A phenylalanine sits on a strand of the target, an NADP-dependent 7-alpha-hydroxysteroid dehydrogenase from Stappiaceae, where both a helix and a strand of a 90-residue minibinder meet it. Every structure and binding effect described here is computed, not measured.

Target sequence: MRLAKAVFPHIGNHGCGSFVAISGIEAGQPRLPFTLGPTRLALHGFIQLLADRYGRQGIRFNAVAPGLMESAHAEFHPEWTETVPMGRVGRNEEVGRTIAFLLSEASSYITGQCLTVDGGVNRPVGN

Starting binder: MRRDFDRDGREIARSDESPLDLSDPDVLERFADSSGRRRLTRADREAIERAAADIVARSQGRIILVHFQLNPDGTLRVESKSIDPRLRRR

Computed backbone of the complex, before any changes:
């Protein structure tokens, strides 16, 4: 039930510690927008709790929510990209680079965030 | 899954088993063991990018937790595990 308090003090001494959760896209019946759903909201809340719990120990937790990706058979549904501001599906390596950024020290002050990589589909009101 | 890369970013080992479990103190201890590790190189970052892209391609609606560690011998290890968000929600 509970997270163990193993050897977290050692992480603070070395300045590293990053986890990234990827919210996969259901391949069976994608509906636009693909990155908005109850699973994404629950994941974001979970990531925030982890970031709060472990932030003082220098351990970061973030999430990435991909949008419509090259693996989504969009060639059978050309209308799916019409709602994407960038007008195309994303490439898996584009998301991979974002994940690597969040795992690296280049993002050292980023924690508790869920970053959509979706070509502009997700437009939260009143950020 | 566990994937190991050499200093040039070449994959040198792979296992379908991954002990990624945040409730397991051994997992947290391994993540915490970064003492004396070198900084990520461009080759390390590119290996992580490729491993992450593969995870994105295979995610299929699952939530996949990812992290990496630099082993004492200088190799890079990228670990990932599917998390079931329905666990403990009954």
């Amino acid at each position: 039930m509970r997270l163990a308090k193993a050897v977290f003090p050692h992480i603070g001494n070395h300045g590293c510690g990053s986890f990234v959760a990827i919210s996969g896209i259901e391949a069976g019946q994608p509906r636009l927008p693909f990155t908005l759903g109850p699973t994404r909201l629950a994941l974001h809340g979970f990531i925030q709790l982890l970031a709060d719990r472990y932030g003082r120990q220098g351990i970061r937790f973030n999430a990435v929510a991909p949008g419509l990706m090259e693996s989504a058979h969009a060639e059978f549904h050309p209308e799916w990209t019409e709602t994407v501001p960038m007008g195309r599906v994303g490439r898996n390596e584009e998301v991979g680079r974002t994940i690597a950024f969040l795992l690296s020290e280049a993002s050292s002050y980023i924690t508790g965030q869920c970053l959509t990589v979706d070509g502009g589909v997700n437009r939260p009101v009143g950020n | 899954m566990r994937r190991d890369f050499d200093r040039d970013g070449r994959e040198i080992a792979r296992s379908d088993e991954s002990p990624l479990d945040l409730s397991d103190p051994d997992v947290l201890e391994r993540f915490a063991d970064s003492s004396g590790r070198r900084r990520l190189t461009r080759a390390d970052r590119e290996a992580i990018e490729r491993a992450a892209a593969d995870i994105v391609a295979r995610s299929q609606g699952r939530i996949i937790l990812v992290h990496f560690q630099l082993n004492p011998d200088g190799t890079l290890r990228v670990e990932s595990k599917s998390i079931d968000p329905r666990l403990r929600r009954r």

That phenylalanine is target F19. All substitutions are in the binder, and they carry forward only when a variant beats the running best.

## Positions 35 and 65

Binder S35 has no steady contact, while strand residue L65 rests on target F19 and A21. Do S to D at position 35 and L to V at 65 leave the target bound more firmly?

No, less firmly, by prediction. V65 keeps both partners in a shifted pose, but may fill the space less well.

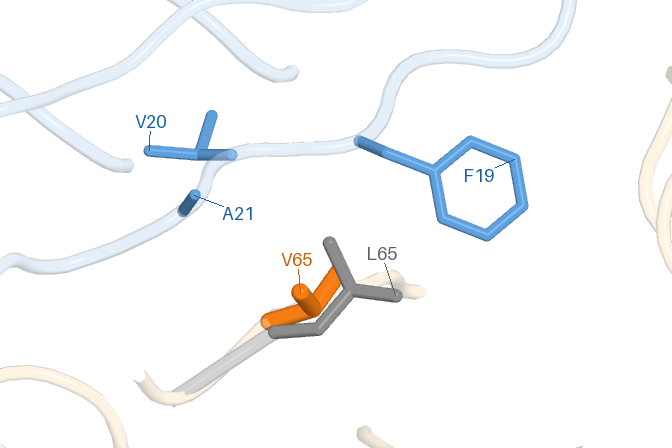
L to V at position 65, with the old side chain gray, the new one orange, and target F19, V20 and A21 blue. These views use one predicted model apiece and draw its polar contacts as dashes; the discussion ignores those that don't recur across predictions.

## Positions 23, 32 and 88

Of binder S23, A32 and R88, only helical A32 holds a contact, with target I11. Is binding kept, gained or lost with S to D at position 23, A to G at 32 and R to K at 88?

Some is likely lost. G32 only grazes I11, and binder L40 leaves target S104. Glycine may loosen the first helix.

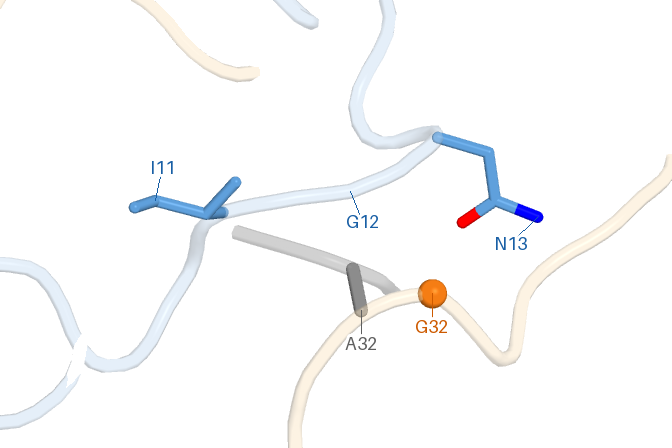
A to G at position 32 near target I11, with the old binder overlaid on the new pose.

## Positions 32, 35 and 85

Binder A32 touches target I11, while S35 and loop residue P85 lack steady partners. Do A to R at position 32, S to A at 35 and P to L at 85 make a stronger binder?

Yes, it is predicted to be stronger, and becomes the running best. R32 gives up I11, but L85 settles against target A42, L43 and F46. Covering that hydrophobic patch plausibly helps, though no substitution is tested alone.

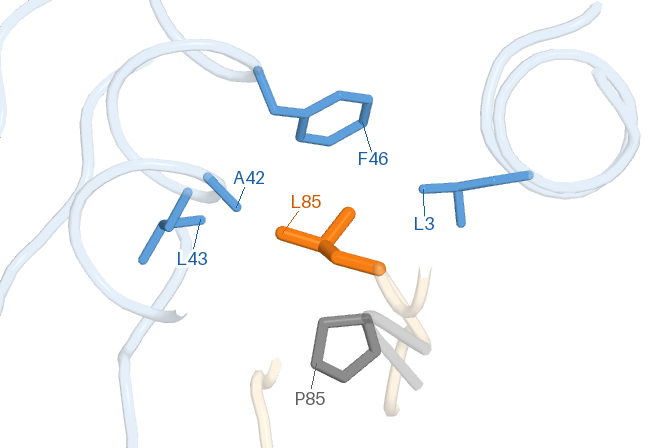
P to L at position 85, beside target A42, L43 and F46.

## Positions 53, 60 and 66

Binder A53 touches target N92, Q60 has no steady contact, and V66 lies against target I22 while its backbone hydrogen-bonds to target V20. Do A to P at position 53, Q to N at 60 and V to D at 66 make a weaker or stronger partner?

Far weaker, the prediction suggests, with no reliable placement. Proline may disrupt the second helix, and aspartate may bury a charge.

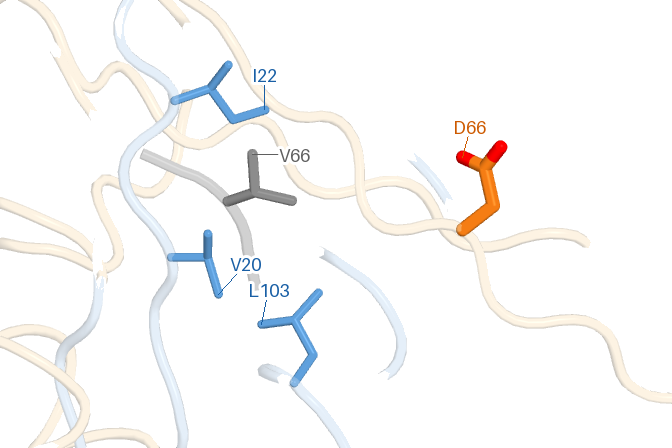
V to D at position 66, overlaid on the earlier pose near target V20, I22 and L103.

## Positions 32, 56 and 65

Binder R32 lacks a steady partner, helical V56 meets target I22, N92 and V95, and L65 meets target F19 and A21. How would R to T at position 32, V to I at 56 and L to M at 65 change the interaction?

They are expected to weaken it. I56 adds target I99 and M65 adds target V20, but binder A52 loses target G96. Extra bulk may displace the helix.

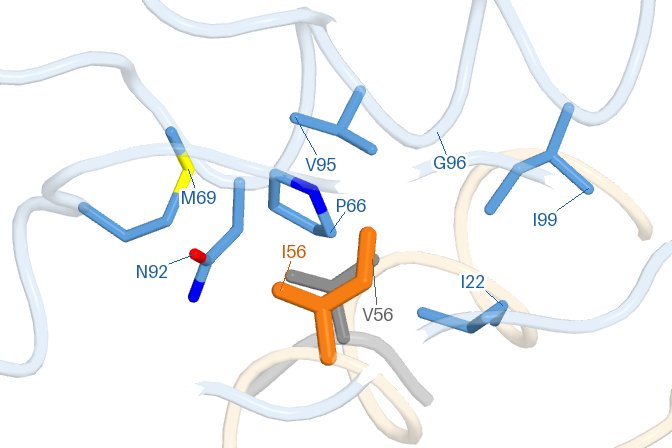
V to I at position 56, among target I22, N92, V95 and I99.

## Positions 48 and 62

Binder I48 leans on target A100, and loop residue R62 shares a backbone hydrogen bond with target G24. Is the target held more firmly after I to P at position 48 and R to G at 62?

No, the modelled hold is much looser. Both contacts dwindle to a light touch. Proline probably distorts the second helix, and glycine may slacken the loop.

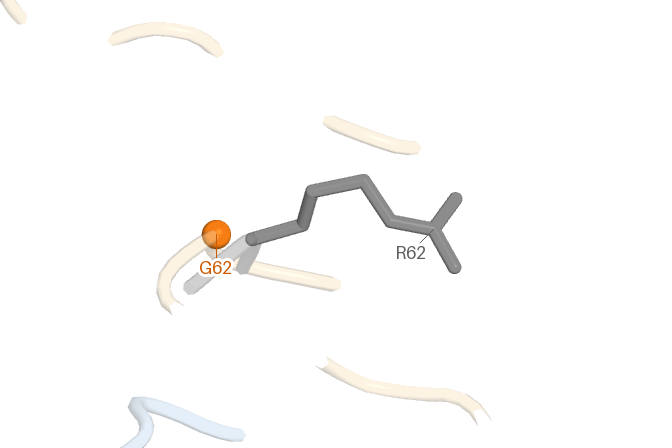
R to G at position 62, with no target residue near enough to draw.

## Positions 31, 48 and 67

Binder F31 now has no steady contact, I48 touches target A100, and strand residue H67 touches target F19. Should binding hold, rise or fall with F to Y at position 31, I to L at 48 and H to G at 67?

It is predicted to rise, and all three carry forward. L48 and G67 touch only lightly, but Y31 reaches F19, and binder L22 gains target F19, L50 and F61. Removing histidine may let other side chains close around the ring.

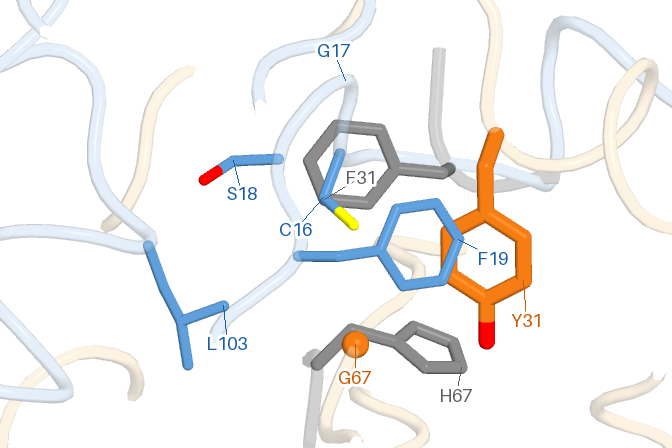
H to G at position 67 and F to Y at 31, near target S18, F19 and L103.

## Positions 30, 62 and 68

Binder R30 has no steady partner, R62 bonds to target G24, and strand residue F68 covers target L103. Do R to K at position 30, R to E at 62 and F to E at 68 give a stronger binder than the running best?

No, a far weaker one is predicted. The backbone bond survives, but E68 puts a charge against hydrophobic L103, a likely cost. Binder L22 also loses target L50 and F61.

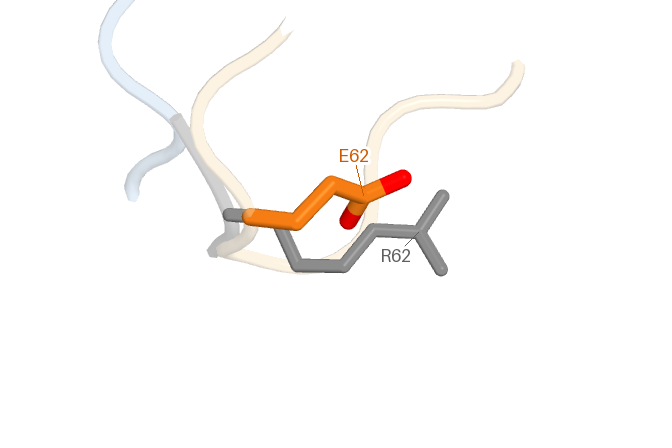
R to E at position 62, with no target residue within drawing range.

## Positions 30 and 52

Binder R30 makes no lasting contact, whereas helical A52 nestles against target G96 and I99. Is the partnership weaker or stronger with R to I at position 30 and A to E at 52?

Much weaker, as computed, and no dependable pose emerges. Glutamate is probably too large and polar for this close meeting of helices.

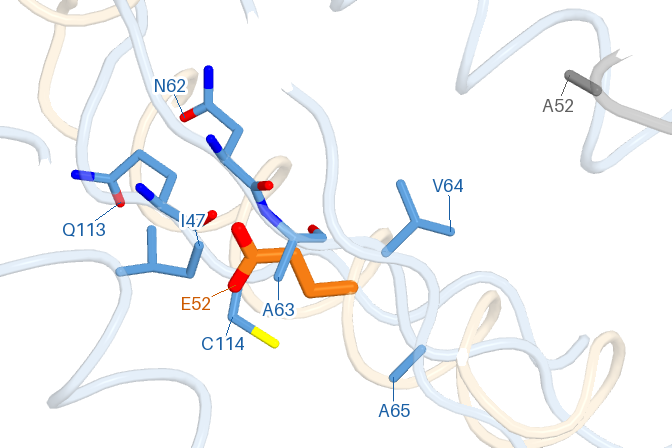
A to E at position 52, overlaid on the earlier pose, with target I47, N62, A63 and V64 among those drawn.

## Positions 32, 64 and 65

Binder R32 now touches target I59, I64 pairs with the backbone of target I22, and L65 contacts target F19 and A21. What would R to F at position 32, I to M at 64 and L to F at 65 do to the interaction?

They would weaken it greatly, by prediction. M64 keeps the pairing, F32 reaches F19, and F65 trades F19 for target F46. The new rings may crowd binder L22, which loses target L50 and F61.

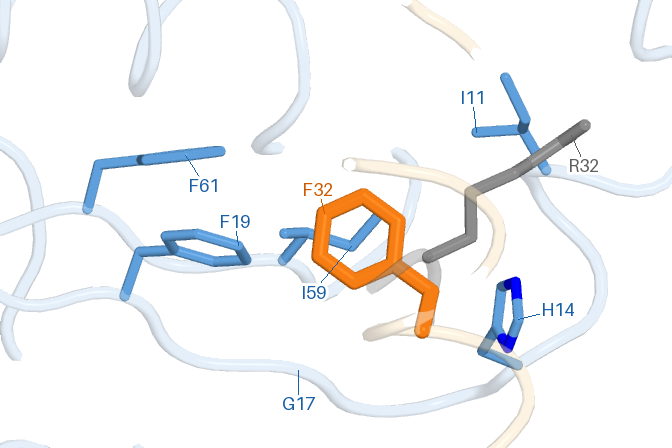
R to F at position 32 near target F19 and I59, with the old binder overlaid on the new pose.

## Positions 53 and 56

Binder A53 and V56 both touch target N92, and V56 also meets target V95. Do A to S at position 53 and V to M at 56 tighten the hold?

No, the computed hold loosens. M56 extends to target P66 and M69, while S53 merely brushes the surface. Again, a larger residue at 56 may seat the helix less well.

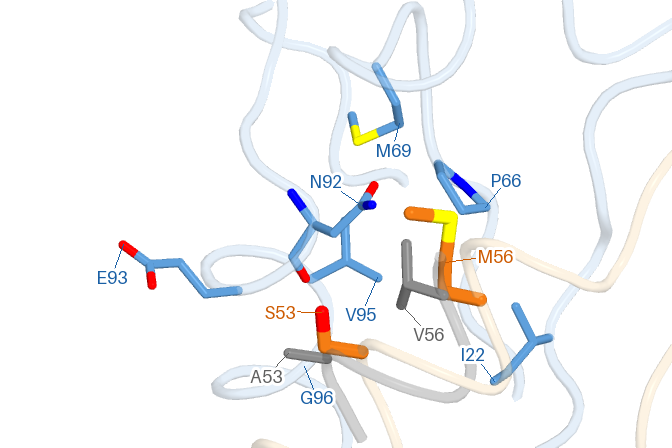
V to M at position 56 and A to S at 53, near target P66, M69, N92 and V95.

## Positions 28, 48 and 83

Binder L28 contacts target F19, Y54 and I59, L48 skims target A100 and L103, and loop residue I83 meets target F46. Is binding kept, gained or lost with L to P at position 28, L to I at 48 and I to D at 83?

A large loss is expected. I48 fits more closely, but P28 and D83 disengage. Proline in the first helix and a charge near F46 could each be responsible.

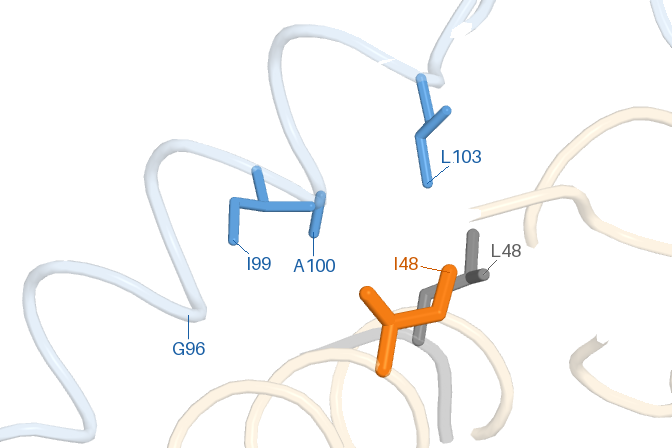
L to I at position 48, beside target I99, A100 and L103.

## Positions 20, 65 and 71

Binder L20 grazes target F19, L65 rests on target F19 and A21, and N71 has no steady contact. Is the binder stronger with L to V at position 20, L to F at 65 and N to H at 71?

No, it is modelled as far weaker. F65 reaches target V7, F46, I47 and L50 but again leaves F19, and binder L22 loses L50. The ring may compete for that space.

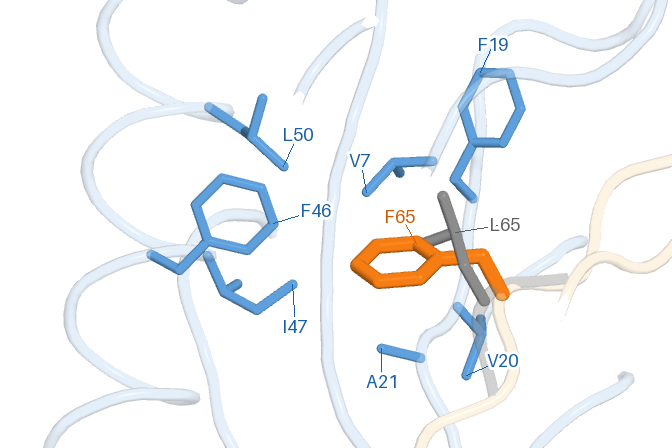
L to F at position 65, among target F19, A21, F46 and L50.

## Positions 19 and 22

In a binder loop, P19 lacks a steady partner and L22 touches target F19, L50 and F61. Do P to D at position 19 and L to I at 22 make a weaker or stronger partner?

Stronger, the prediction suggests, so this becomes the running best. Binder I22 keeps the same partners and D19 finds none, leaving the gain unexplained by contacts.

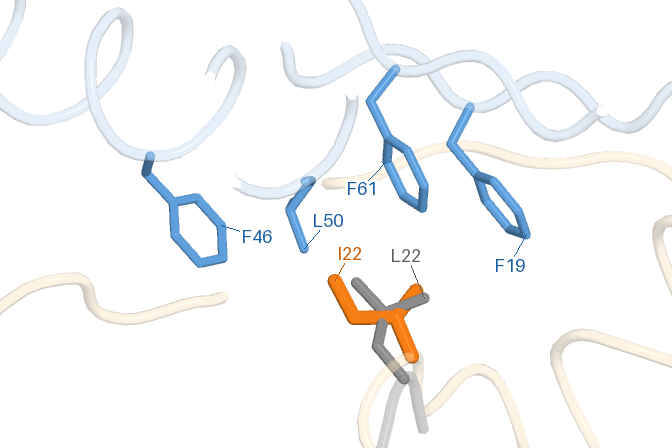
L to I at position 22, beside target F19, L50 and F61.

## Positions 53 and 59

Binder A53 sits against target N92, and loop residue S59 brushes target G24. How would A to Y at position 53 and S to I at 59 alter the interaction?

They are predicted to weaken it sharply. Y53 adds target E93, and binder I59 meets target I22, S23 and G24, but the pose shifts, perhaps to accommodate their bulk.

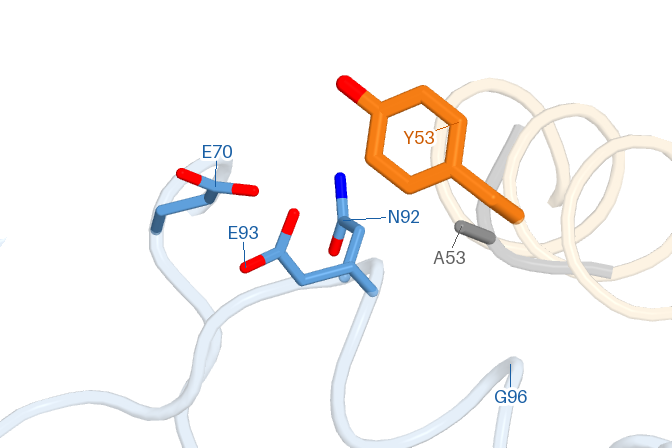
A to Y at position 53, near target N92, E93 and G96.

## Positions 35 and 66

Binder A35 skims target C16 and G17, while V66 bonds to target V20 and touches target I22. Is the target bound more firmly after A to I at position 35 and V to Q at 66?

No, far less firmly by prediction, with no trustworthy pose. Like aspartate, glutamine may be too polar for position 66, though crowding at 35 is also possible.

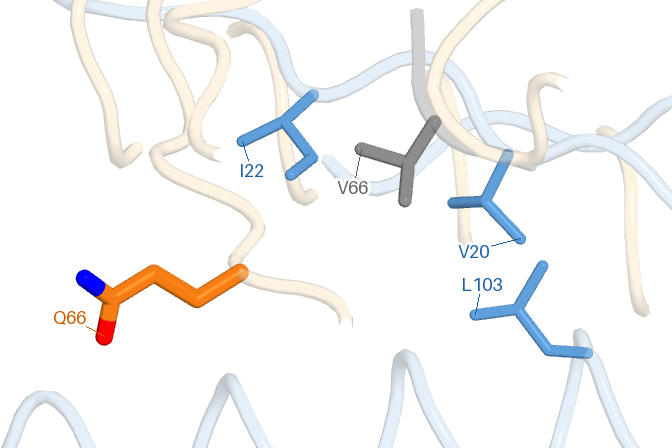
V to Q at position 66, overlaid on the earlier pose near target V20, I22 and L103.

## What does this target want?

The best design overall is the variant changed at positions 19 and 22, and its predicted binding far exceeds that of the start. It carries D19, I22, Y31, R32, A35, L48, G67 and L85.

Final binder: MRRDFDRDGREIARSDESDLDISDPDVLERYRDSAGRRRLTRADREALERAAADIVARSQGRIILVGFQLNPDGTLRVESKSIDLRLRRR

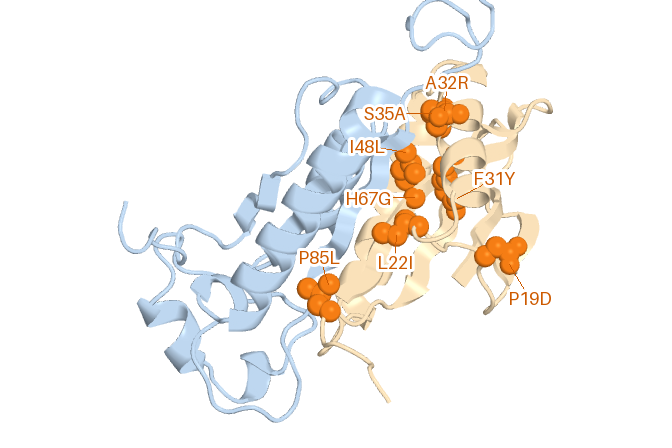
The final complex, with the target pale blue, the binder pale orange, and side chains that differ from the start as orange spheres.

The predictions favor backbone pairing from binder positions 62, 64 and 66 to target G24, I22 and V20, surrounded by well-fitted hydrophobic side chains. Binder L20, I22, L28, Y31 and L65 enclose target F19, binder I83 and L85 cover target F46, and binder F68 covers target L103. Along the second helix, they favor small residues at 52 and 53 and valine at 56.

They disfavor variants with proline in the helices, polar or charged residues at 52, 66, 68 or 83, or valine, methionine or phenylalanine in place of L65. Because substitutions come in groups, each preference remains an inference, but across these variants fit appears to matter more than added contact.